# Antibody mutations against ribosome-binding factor A

A phenylalanine in a loop of Methylobacterium ribosome-binding factor A marks the site examined here, where it meets both chains of a designed antibody Fv.

Target: MTEQEIRQVANEVLRETLGPHGFESADVRPAPDFDGEPSLHVTAHFRPKAGVTSGDASTRALSALRKRLLDKGEERFPYIRYDYPDDEVLGDDPSEPMPDRH

Starting design: VH: EVQLVQSGAEVKKPGASVKVSCKASGYTLTSYIHHWVRQAPGQGLEWIGYINLRNGDRTYRRKFQGRVTMTADTSTSTVYMELSSLRSEDTAVYYCARSISRKDKPYIDYWGQGTLVTVSS VL: DVQVTQSPSSLSASVGDRVTITCRSSQSLQAGDLKIDVSWYLHKPGKAPQLLIYETKDRYSGVPDRFSGSGSGTDFTLTISSLQPEDFATYYCQQSYFWLFTFGQGTKVEIK

A model of the two together, with the target as the first chain:
Amino acid sequence: MTEQEIRQVANEVLRETLGPHGFESADVRPAPDFDGEPSLHVTAHFRPKAGVTSGDASTRALSALRKRLLDKGEERFPYIRYDYPDDEVLGDDPSEPMPDRH
Amino acid sequence: EVQLVQSGAEVKKPGASVKVSCKASGYTLTSYIHHWVRQAPGQGLEWIGYINLRNGDRTYRRKFQGRVTMTADTSTSTVYMELSSLRSEDTAVYYCARSISRKDKPYIDYWGQGTLVTVSS
Amino acid sequence: DVQVTQSPSSLSASVGDRVTITCRSSQSLQAGDLKIDVSWYLHKPGKAPQLLIYETKDRYSGVPDRFSGSGSGTDFTLTISSLQPEDFATYYCQQSYFWLFTFGQGTKVEIK
Repeated sequence: MTEQEIRQVANEVLRETLGPHGFESADVRPAPDFDGEPSLHVTAHFRPKAGVTSGDASTRALSALRKRLLDKGEERFPYIRYDYPDDEVLGDDPSEPMPDRH
Repeated sequence: EVQLVQSGAEVKKPGASVKVSCKASGYTLTSYIHHWVRQAPGQGLEWIGYINLRNGDRTYRRKFQGRVTMTADTSTSTVYMELSSLRSEDTAVYYCARSISRKDKPYIDYWGQGTLVTVSS
Repeated sequence: DVQVTQSPSSLSASVGDRVTITCRSSQSLQAGDLKIDVSWYLHKPGKAPQLLIYETKDRYSGVPDRFSGSGSGTDFTLTISSLQPEDFATYYCQQSYFWLFTFGQGTKVEIK
């Protein structure tokens, strides 16, 4: 499949599975995985302050996307990155300060 | 104060499953990404995958897809990794670890003590 | 194969020696507008790995200044300016490409 076709499928599937959790859009980039196998790097963009409340939603999203891509003859495995506007504060625990640079 | 304390050593037969626990203390579990990494005898470190409890993301290395499940219980501040259909090649020390994410440049700052899983007939 | 490769796989050295370990990322992992960074870990048998260097060159809290990291693009180095008895261990680089983790195969530093 072309990148444009893959992006369209990814947006359709992730809107169905993650729309209730604030999903807005997906970008897709073909790239190899850790073992050199051809793969798809999918970035799912979310609304500010969106919530994903359980791992069940991410598991269903991956399974649905994998199945839809396979049905269309796309065999590259999709790795989904969840891009929340607020995630840059991840690891910003008030009881756990940032490491010093020494 | 930050600690990751893992469950004890396990001996399993081929075809069985194992579930390793990792109890976190000294921080809010949902504020960090938790990884599992293993080391087979005489081998290097091998990343297995991560769980991100803030957004529900679970990403596994392709070779473990379908055999590994990562879960958590936020009420006990514990993450879990379950590996099924065990083979002798799965004999390794399994580490949990946490990472600080700075956009797209995460690194691991704390590791658990490791859990030896031995798979033998 | 897309991987992070370390060189050498092992070395023998004496206390006081300068040690340099190289970590090379595959060019197929290089994103167009994203830079690759590496972290370096020290690992002794029976113990958890320990973070030494993050974001290629930044020393983690409490790490002695004899440890330094450098590099860019696909080539990265860890340098130990004067090897101490406690530095005999296996060293791993780890690539943080996007959100994906890859470890090098390790470099064992042994006493000569």

All structures and binding outcomes below are computed, and none comes from an experiment. Numbering is sequential along each chain. Antibody residues are labelled heavy or light, and unlabelled residues belong to the target.

## Heavy R54Y + light Y60F

Heavy R54, in CDR-H2, rests on L90, while light Y60, in CDR-L2, has no lasting contact. The mutant is predicted to bind far worse than the starting design and is dropped. It has no reliable modelled complex to explain why.

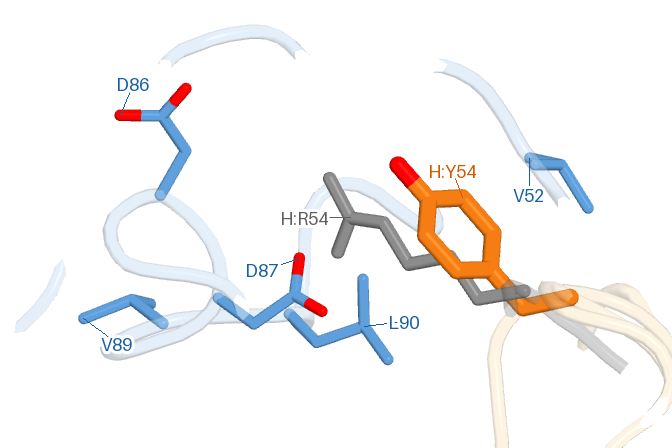
Heavy R54Y near D87, V89 and L90, with the old side chain gray, the new one orange and target residues blue. The close-ups each come from a single predicted structure, whose polar contacts are dashed; the description keeps to bonds found in a majority of the models.

## Heavy R54K + heavy D57P + light D58F

In CDR-H2, heavy R54 touches L90 and heavy D57 touches Y82. Light D58 makes no stable contact. Predicted to bind far better, this mutant becomes the best design so far.

The antibody shifts. Heavy K54 hydrogen-bonds to the E88 backbone, heavy P57 lies against V52, Y82 and Y84, and heavy D104 gains a salt bridge with R81. Light F58 stays unengaged. Proline plausibly suits the largely nonpolar patch better than a carboxylate, though its contribution is not isolated.

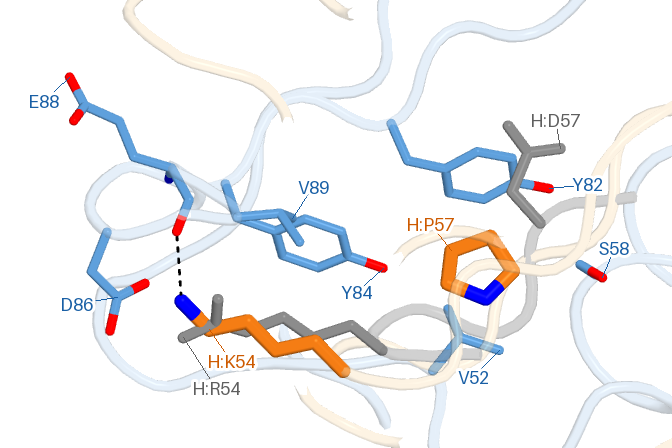
Heavy R54K + heavy D57P with V52, Y82, Y84 and E88.

## Heavy R58F + heavy S101Y + heavy Y107W

Heavy R58 touches G55 and hydrogen-bonds through its backbone to S58. In CDR-H3, heavy S101 shares a backbone hydrogen bond with V89, and heavy Y107 has no regular partner. The mutant is far less likely to bind, by the model. Its placement is uncertain, leaving the cause open.

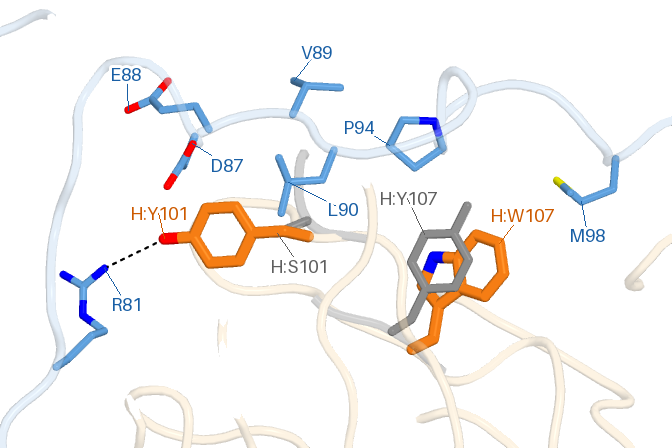
Heavy S101Y + heavy Y107W with V89, L90 and M98.

## Heavy S31R + heavy I33N + heavy S101Y

In CDR-H1, heavy S31 pairs backbones with G91 and heavy I33 touches V89, the backbone partner of heavy S101. The result is a poorer predicted binder. Heavy R31 forms a salt bridge with D93 and heavy Y101 pairs backbones with L90, but heavy N33 only grazes L90, and light D33 loses its salt bridge with R29. Lost nonpolar packing may outweigh the gains.

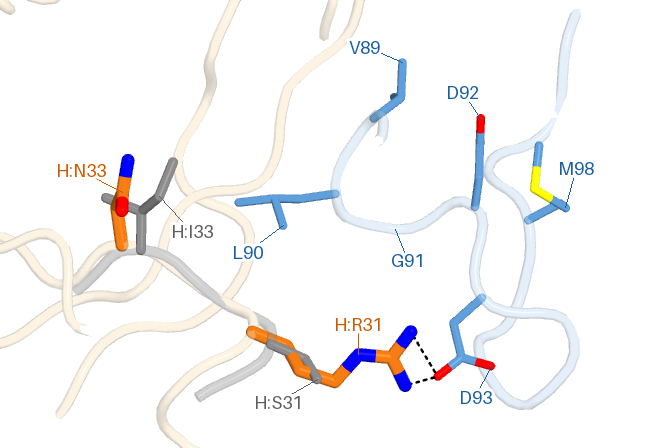
Heavy S31R + heavy I33N with V89, L90, G91 and D93.

## Heavy P57D + heavy S101N + heavy P106S

Heavy P57 sits against V52, Y82 and Y84, heavy S101 bonds to V89, and heavy P106 has no persistent contact. The combination is predicted to weaken binding greatly. No dependable complex emerges, although returning a charge to the tyrosine patch is one possible cause.

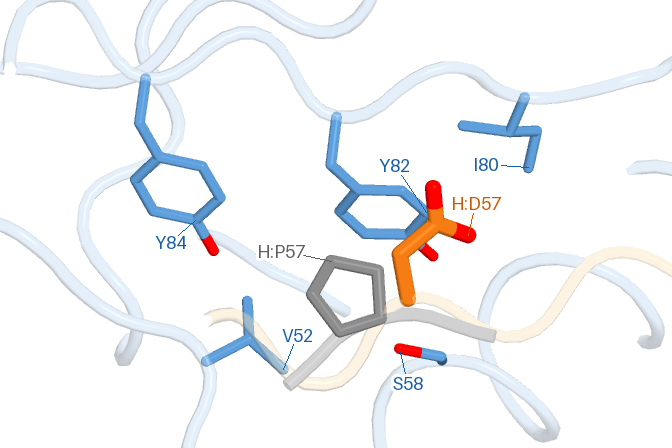
Heavy P57D with V52, Y82 and Y84.

## Heavy Y27H + heavy I33M + light L100S

Heavy Y27 skims D92, heavy I33 touches V89, and light L100, in CDR-L3, nestles among F34, H41 and Y79. This mutant is predicted to bind much more weakly and cannot be placed reliably. Serine may be too small and polar to replace leucine among those rings.

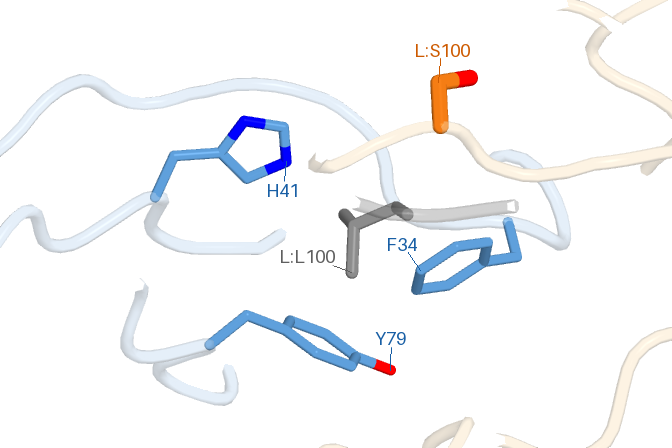
Light L100S with F34, H41 and Y79.

## Heavy S31R + light A31L

Heavy S31 touches G91 and bonds to its backbone, while light A31, in CDR-L1, has no stable contact. The pair is predicted to strengthen binding greatly and is carried forward into the best design so far.

Heavy R31 keeps the G91 bond, adds one to the D92 backbone and lies along D93 and P94. Light L31 contacts R29, A31 and P32, and its backbone bonds to R29. Light Q3 gains contacts around F34, although light D33 loses its salt bridge. Both longer side chains appear to reach unused surface, and either could drive the gain.

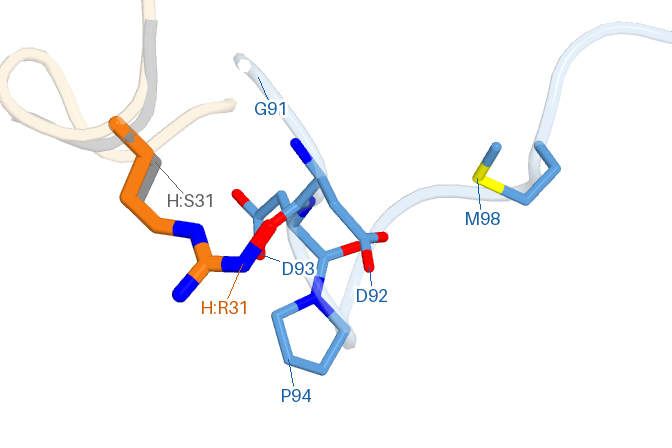
Heavy S31R with G91, D92, D93 and P94.

## Heavy I33N + light L34I + light S96T

Heavy I33 now rests on L90, light L34 brushes R29, and light S96 has no lasting contact. The mutant is predicted to bind far worse than the best design so far. Heavy N33 still touches L90, but heavy S101 loses its packing there and heavy K103 its backbone bond to E88. A polar amide is probably a poorer neighbour for leucine.

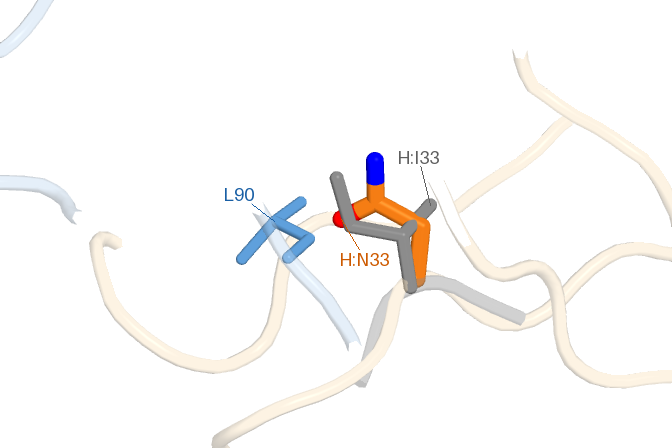
Heavy I33N with L90.

## Heavy P57D + light F58N

Heavy P57 contacts T53, Y82 and Y84, and light F58 now lies against R101. By the model, this mutant is much less likely to bind. Heavy D57 retains only Y82, and light N58 just grazes D100. Reduced packing at either position could be responsible.

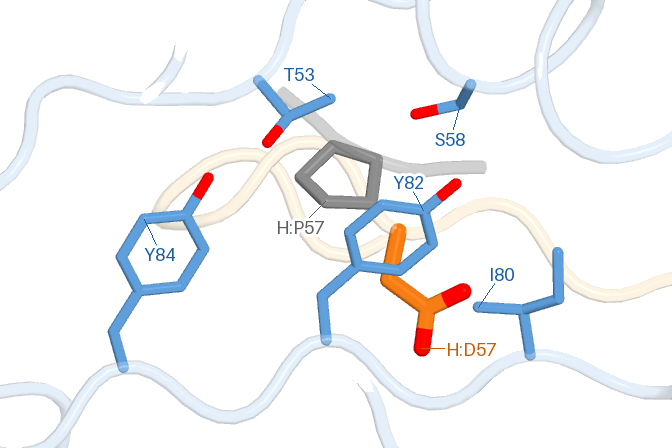
Heavy P57D with T53, Y82 and Y84.

## Heavy P57D + light S96T

Heavy P57 covers T53 and the two tyrosines, whereas light S96 is unengaged. The mutant is a far poorer predicted binder. Heavy D57 again keeps only Y82. Light T96 brushes F34, while heavy W47 and heavy R61 lose their packing on it, suggesting that both aromatic patches are disturbed.

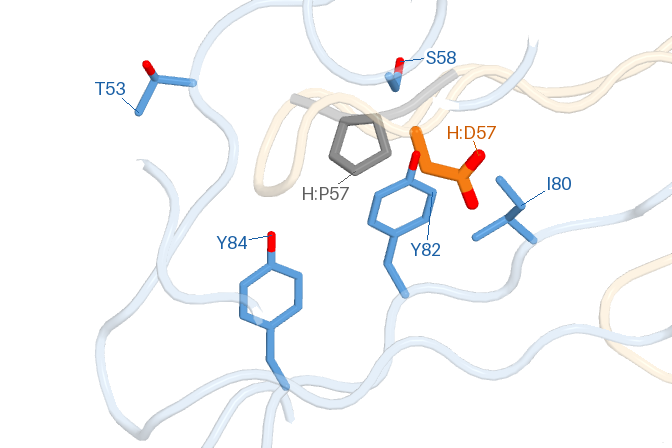
Heavy P57D with T53, S58, Y82 and Y84.

## Heavy P57D + heavy R58F

These neighbours cover adjacent surfaces, heavy P57 on T53, Y82 and Y84, and heavy R58 on G55 and S58. Changing both is predicted to weaken binding sharply. Heavy D57 touches both tyrosines and hydrogen-bonds to Y84. Heavy F58 contacts G55, S58 and T59 but lacks the backbone bond to S58. That loss, with others at D87, E88 and P32, may outweigh the new contacts.

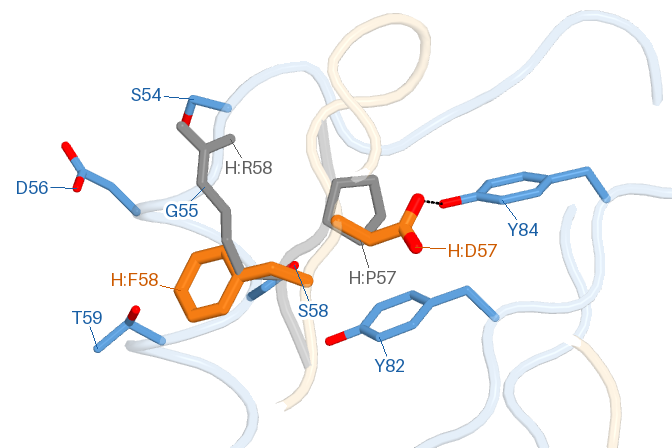
Heavy P57D + heavy R58F with G55, S58, T59, Y82 and Y84.

## Heavy P57D + heavy S101Y

Heavy P57 occupies the tyrosine patch, and heavy S101 both touches L90 and bonds to its backbone. The mutant is predicted to bind far more weakly. Without a trustworthy complex, the contacts offer no explanation.

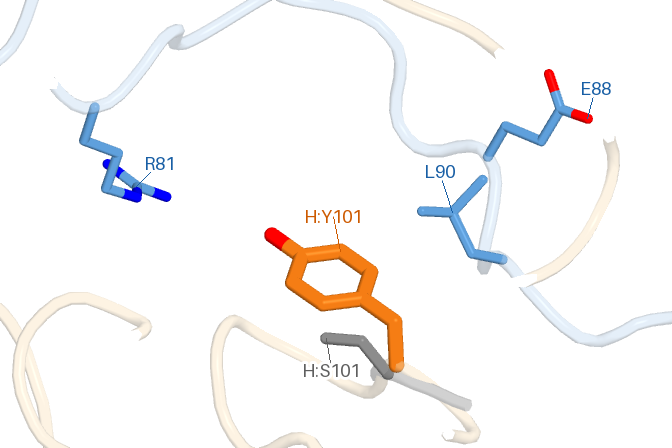
Heavy S101Y with R81, E88 and L90.

## Heavy K105D + light W99P + light F101L

In CDR-L3, light W99 spans R81 and L90 and light F101 skims F34. Heavy K105 has no regular partner. This combination is predicted to bind much worse. Light P99 reaches only R81, light L101 still skims F34, and heavy D105 stays free. Proline probably cannot bridge the surface that the broad indole covers.

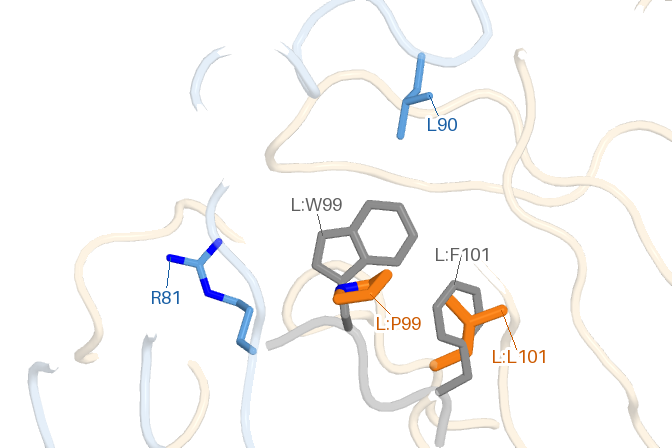
Light W99P + light F101L with R81 and L90.

## Heavy S101Y + light S96T

Heavy S101 holds L90 by packing and a backbone bond, while light S96 lacks a stable contact. A much poorer predicted binder results. Heavy Y101 engages D87 instead, light T96 grazes F34, and backbone bonds to E88 and G91 disappear. The bulky ring may displace this target loop.

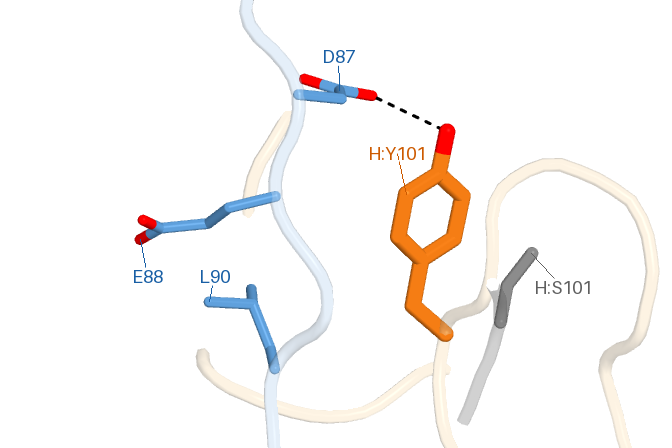
Heavy S101Y with D87, E88 and L90.

## Heavy Y27H + heavy Y107A

Heavy Y27 lightly touches D93 and E96, and heavy Y107 brushes P99. The model makes this mutant far less likely to bind. Neither replacement keeps a contact, and interactions with D87, L90 and G91 are lost elsewhere. The tyrosines may support the antibody's loops despite making little contact themselves.

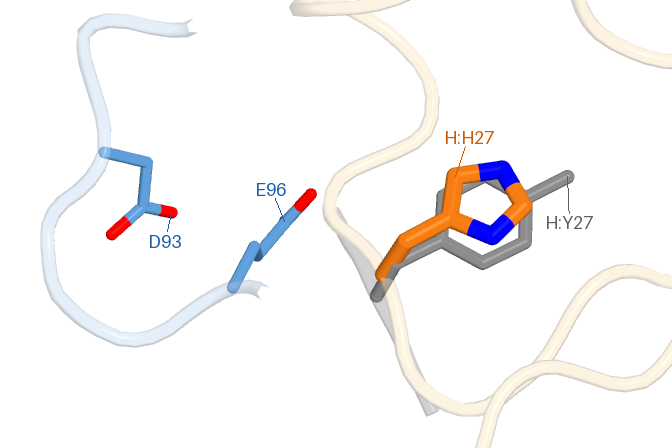
Heavy Y27H with D93 and E96.

## Heavy K54R + light F98L

Heavy K54 forms a salt bridge with D87, and light F98 lies across the strand residues H41, V42, Y79 and R81. Together the mutations are predicted to weaken binding greatly. Heavy R54 keeps the bridge and bonds to the D86 backbone, but light L98 touches only R81, and light Q3 loses its contacts around F34. The missing ring seems the likelier cause.

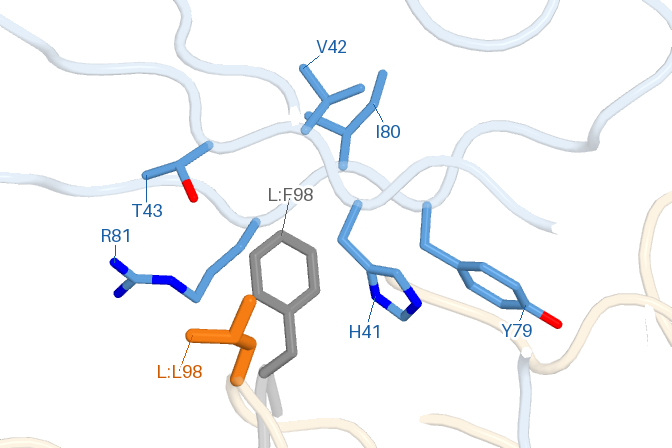
Light F98L with H41, V42, Y79 and R81.

## Heavy S101Y + light D33G + light S96T

Of these residues, only heavy S101 has a steady partner, L90. The mutant is predicted to bind far worse. Heavy Y101 touches L90 without the backbone bond, heavy K103 loses its bond to E88, and both light positions remain free. Disturbed backbone pairing is again a plausible reason.

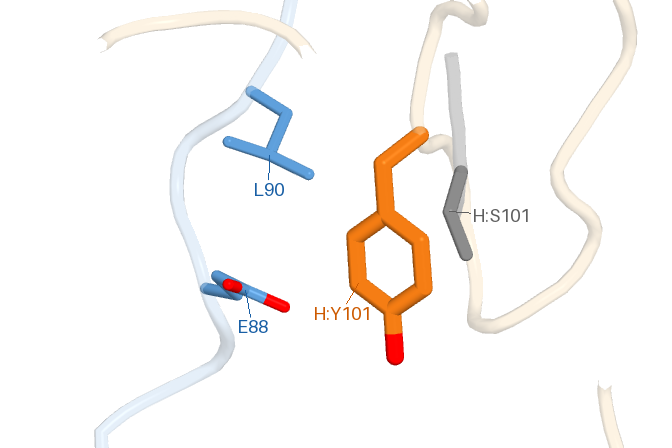
Heavy S101Y with E88 and L90.

## Heavy G56E + light Y97F

Heavy G56 skirts V52 through G55 and S58, and light Y97 rests on H41. The mutant is predicted to bind much more weakly, with no well-defined complex. Glutamate may not fit where glycine does, though the lost tyrosine hydroxyl could also matter.

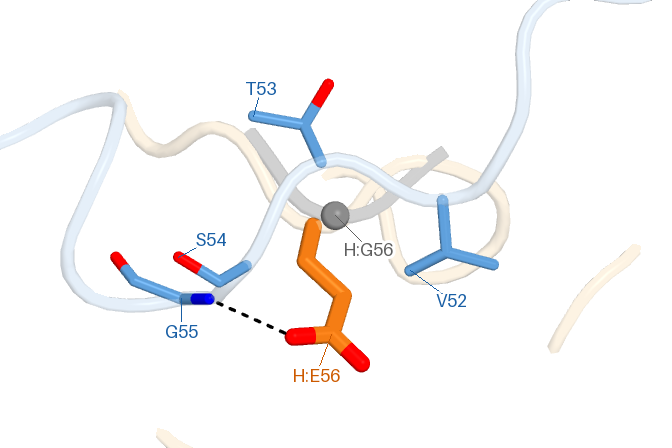
Heavy G56E with V52, T53, S54 and G55.

## Heavy S31R + heavy R54K + heavy D57P + light A31L + light D58F

The best design overall carries these five mutations. It is predicted to bind far more tightly than the starting design, with a confidently modelled interface.

Final design: VH: EVQLVQSGAEVKKPGASVKVSCKASGYTLTRYIHHWVRQAPGQGLEWIGYINLKNGPRTYRRKFQGRVTMTADTSTSTVYMELSSLRSEDTAVYYCARSISRKDKPYIDYWGQGTLVTVSS VL: DVQVTQSPSSLSASVGDRVTITCRSSQSLQLGDLKIDVSWYLHKPGKAPQLLIYETKFRYSGVPDRFSGSGSGTDFTLTISSLQPEDFATYYCQQSYFWLFTFGQGTKVEIK

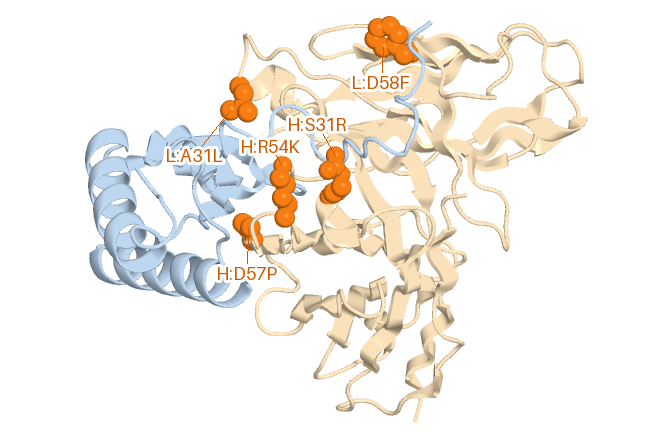
The whole final complex, with the target pale blue, the antibody pale orange and side chains that differ from the start as orange spheres.

Because no mutation is tested alone, preferences at single positions are inferences. On the target's aromatic surfaces, the predictions favor nonpolar partners: proline at heavy 57 against Y82 and Y84, phenylalanine at light 98 across H41 and Y79, and light L100 with heavy W47 around F34. Leucine at light 31 extends this packing to P32, and tryptophan at light 99 links R81 to L90.

Along the acidic loop from D87 to E96, they favor positive side chains at heavy 31, 54 and 98, nonpolar isoleucine at heavy 33 beside L90, and a small serine at heavy 101, with backbone bonds to E88, L90 and G91 intact.

The predictions disfavor combinations that put acids at heavy 56 or 57, asparagine at heavy 33, phenylalanine at heavy 58 or larger residues at heavy 101. They also disfavor those that shrink light 98, 99 or 100, or replace the peripheral tyrosines at heavy 27 and 107.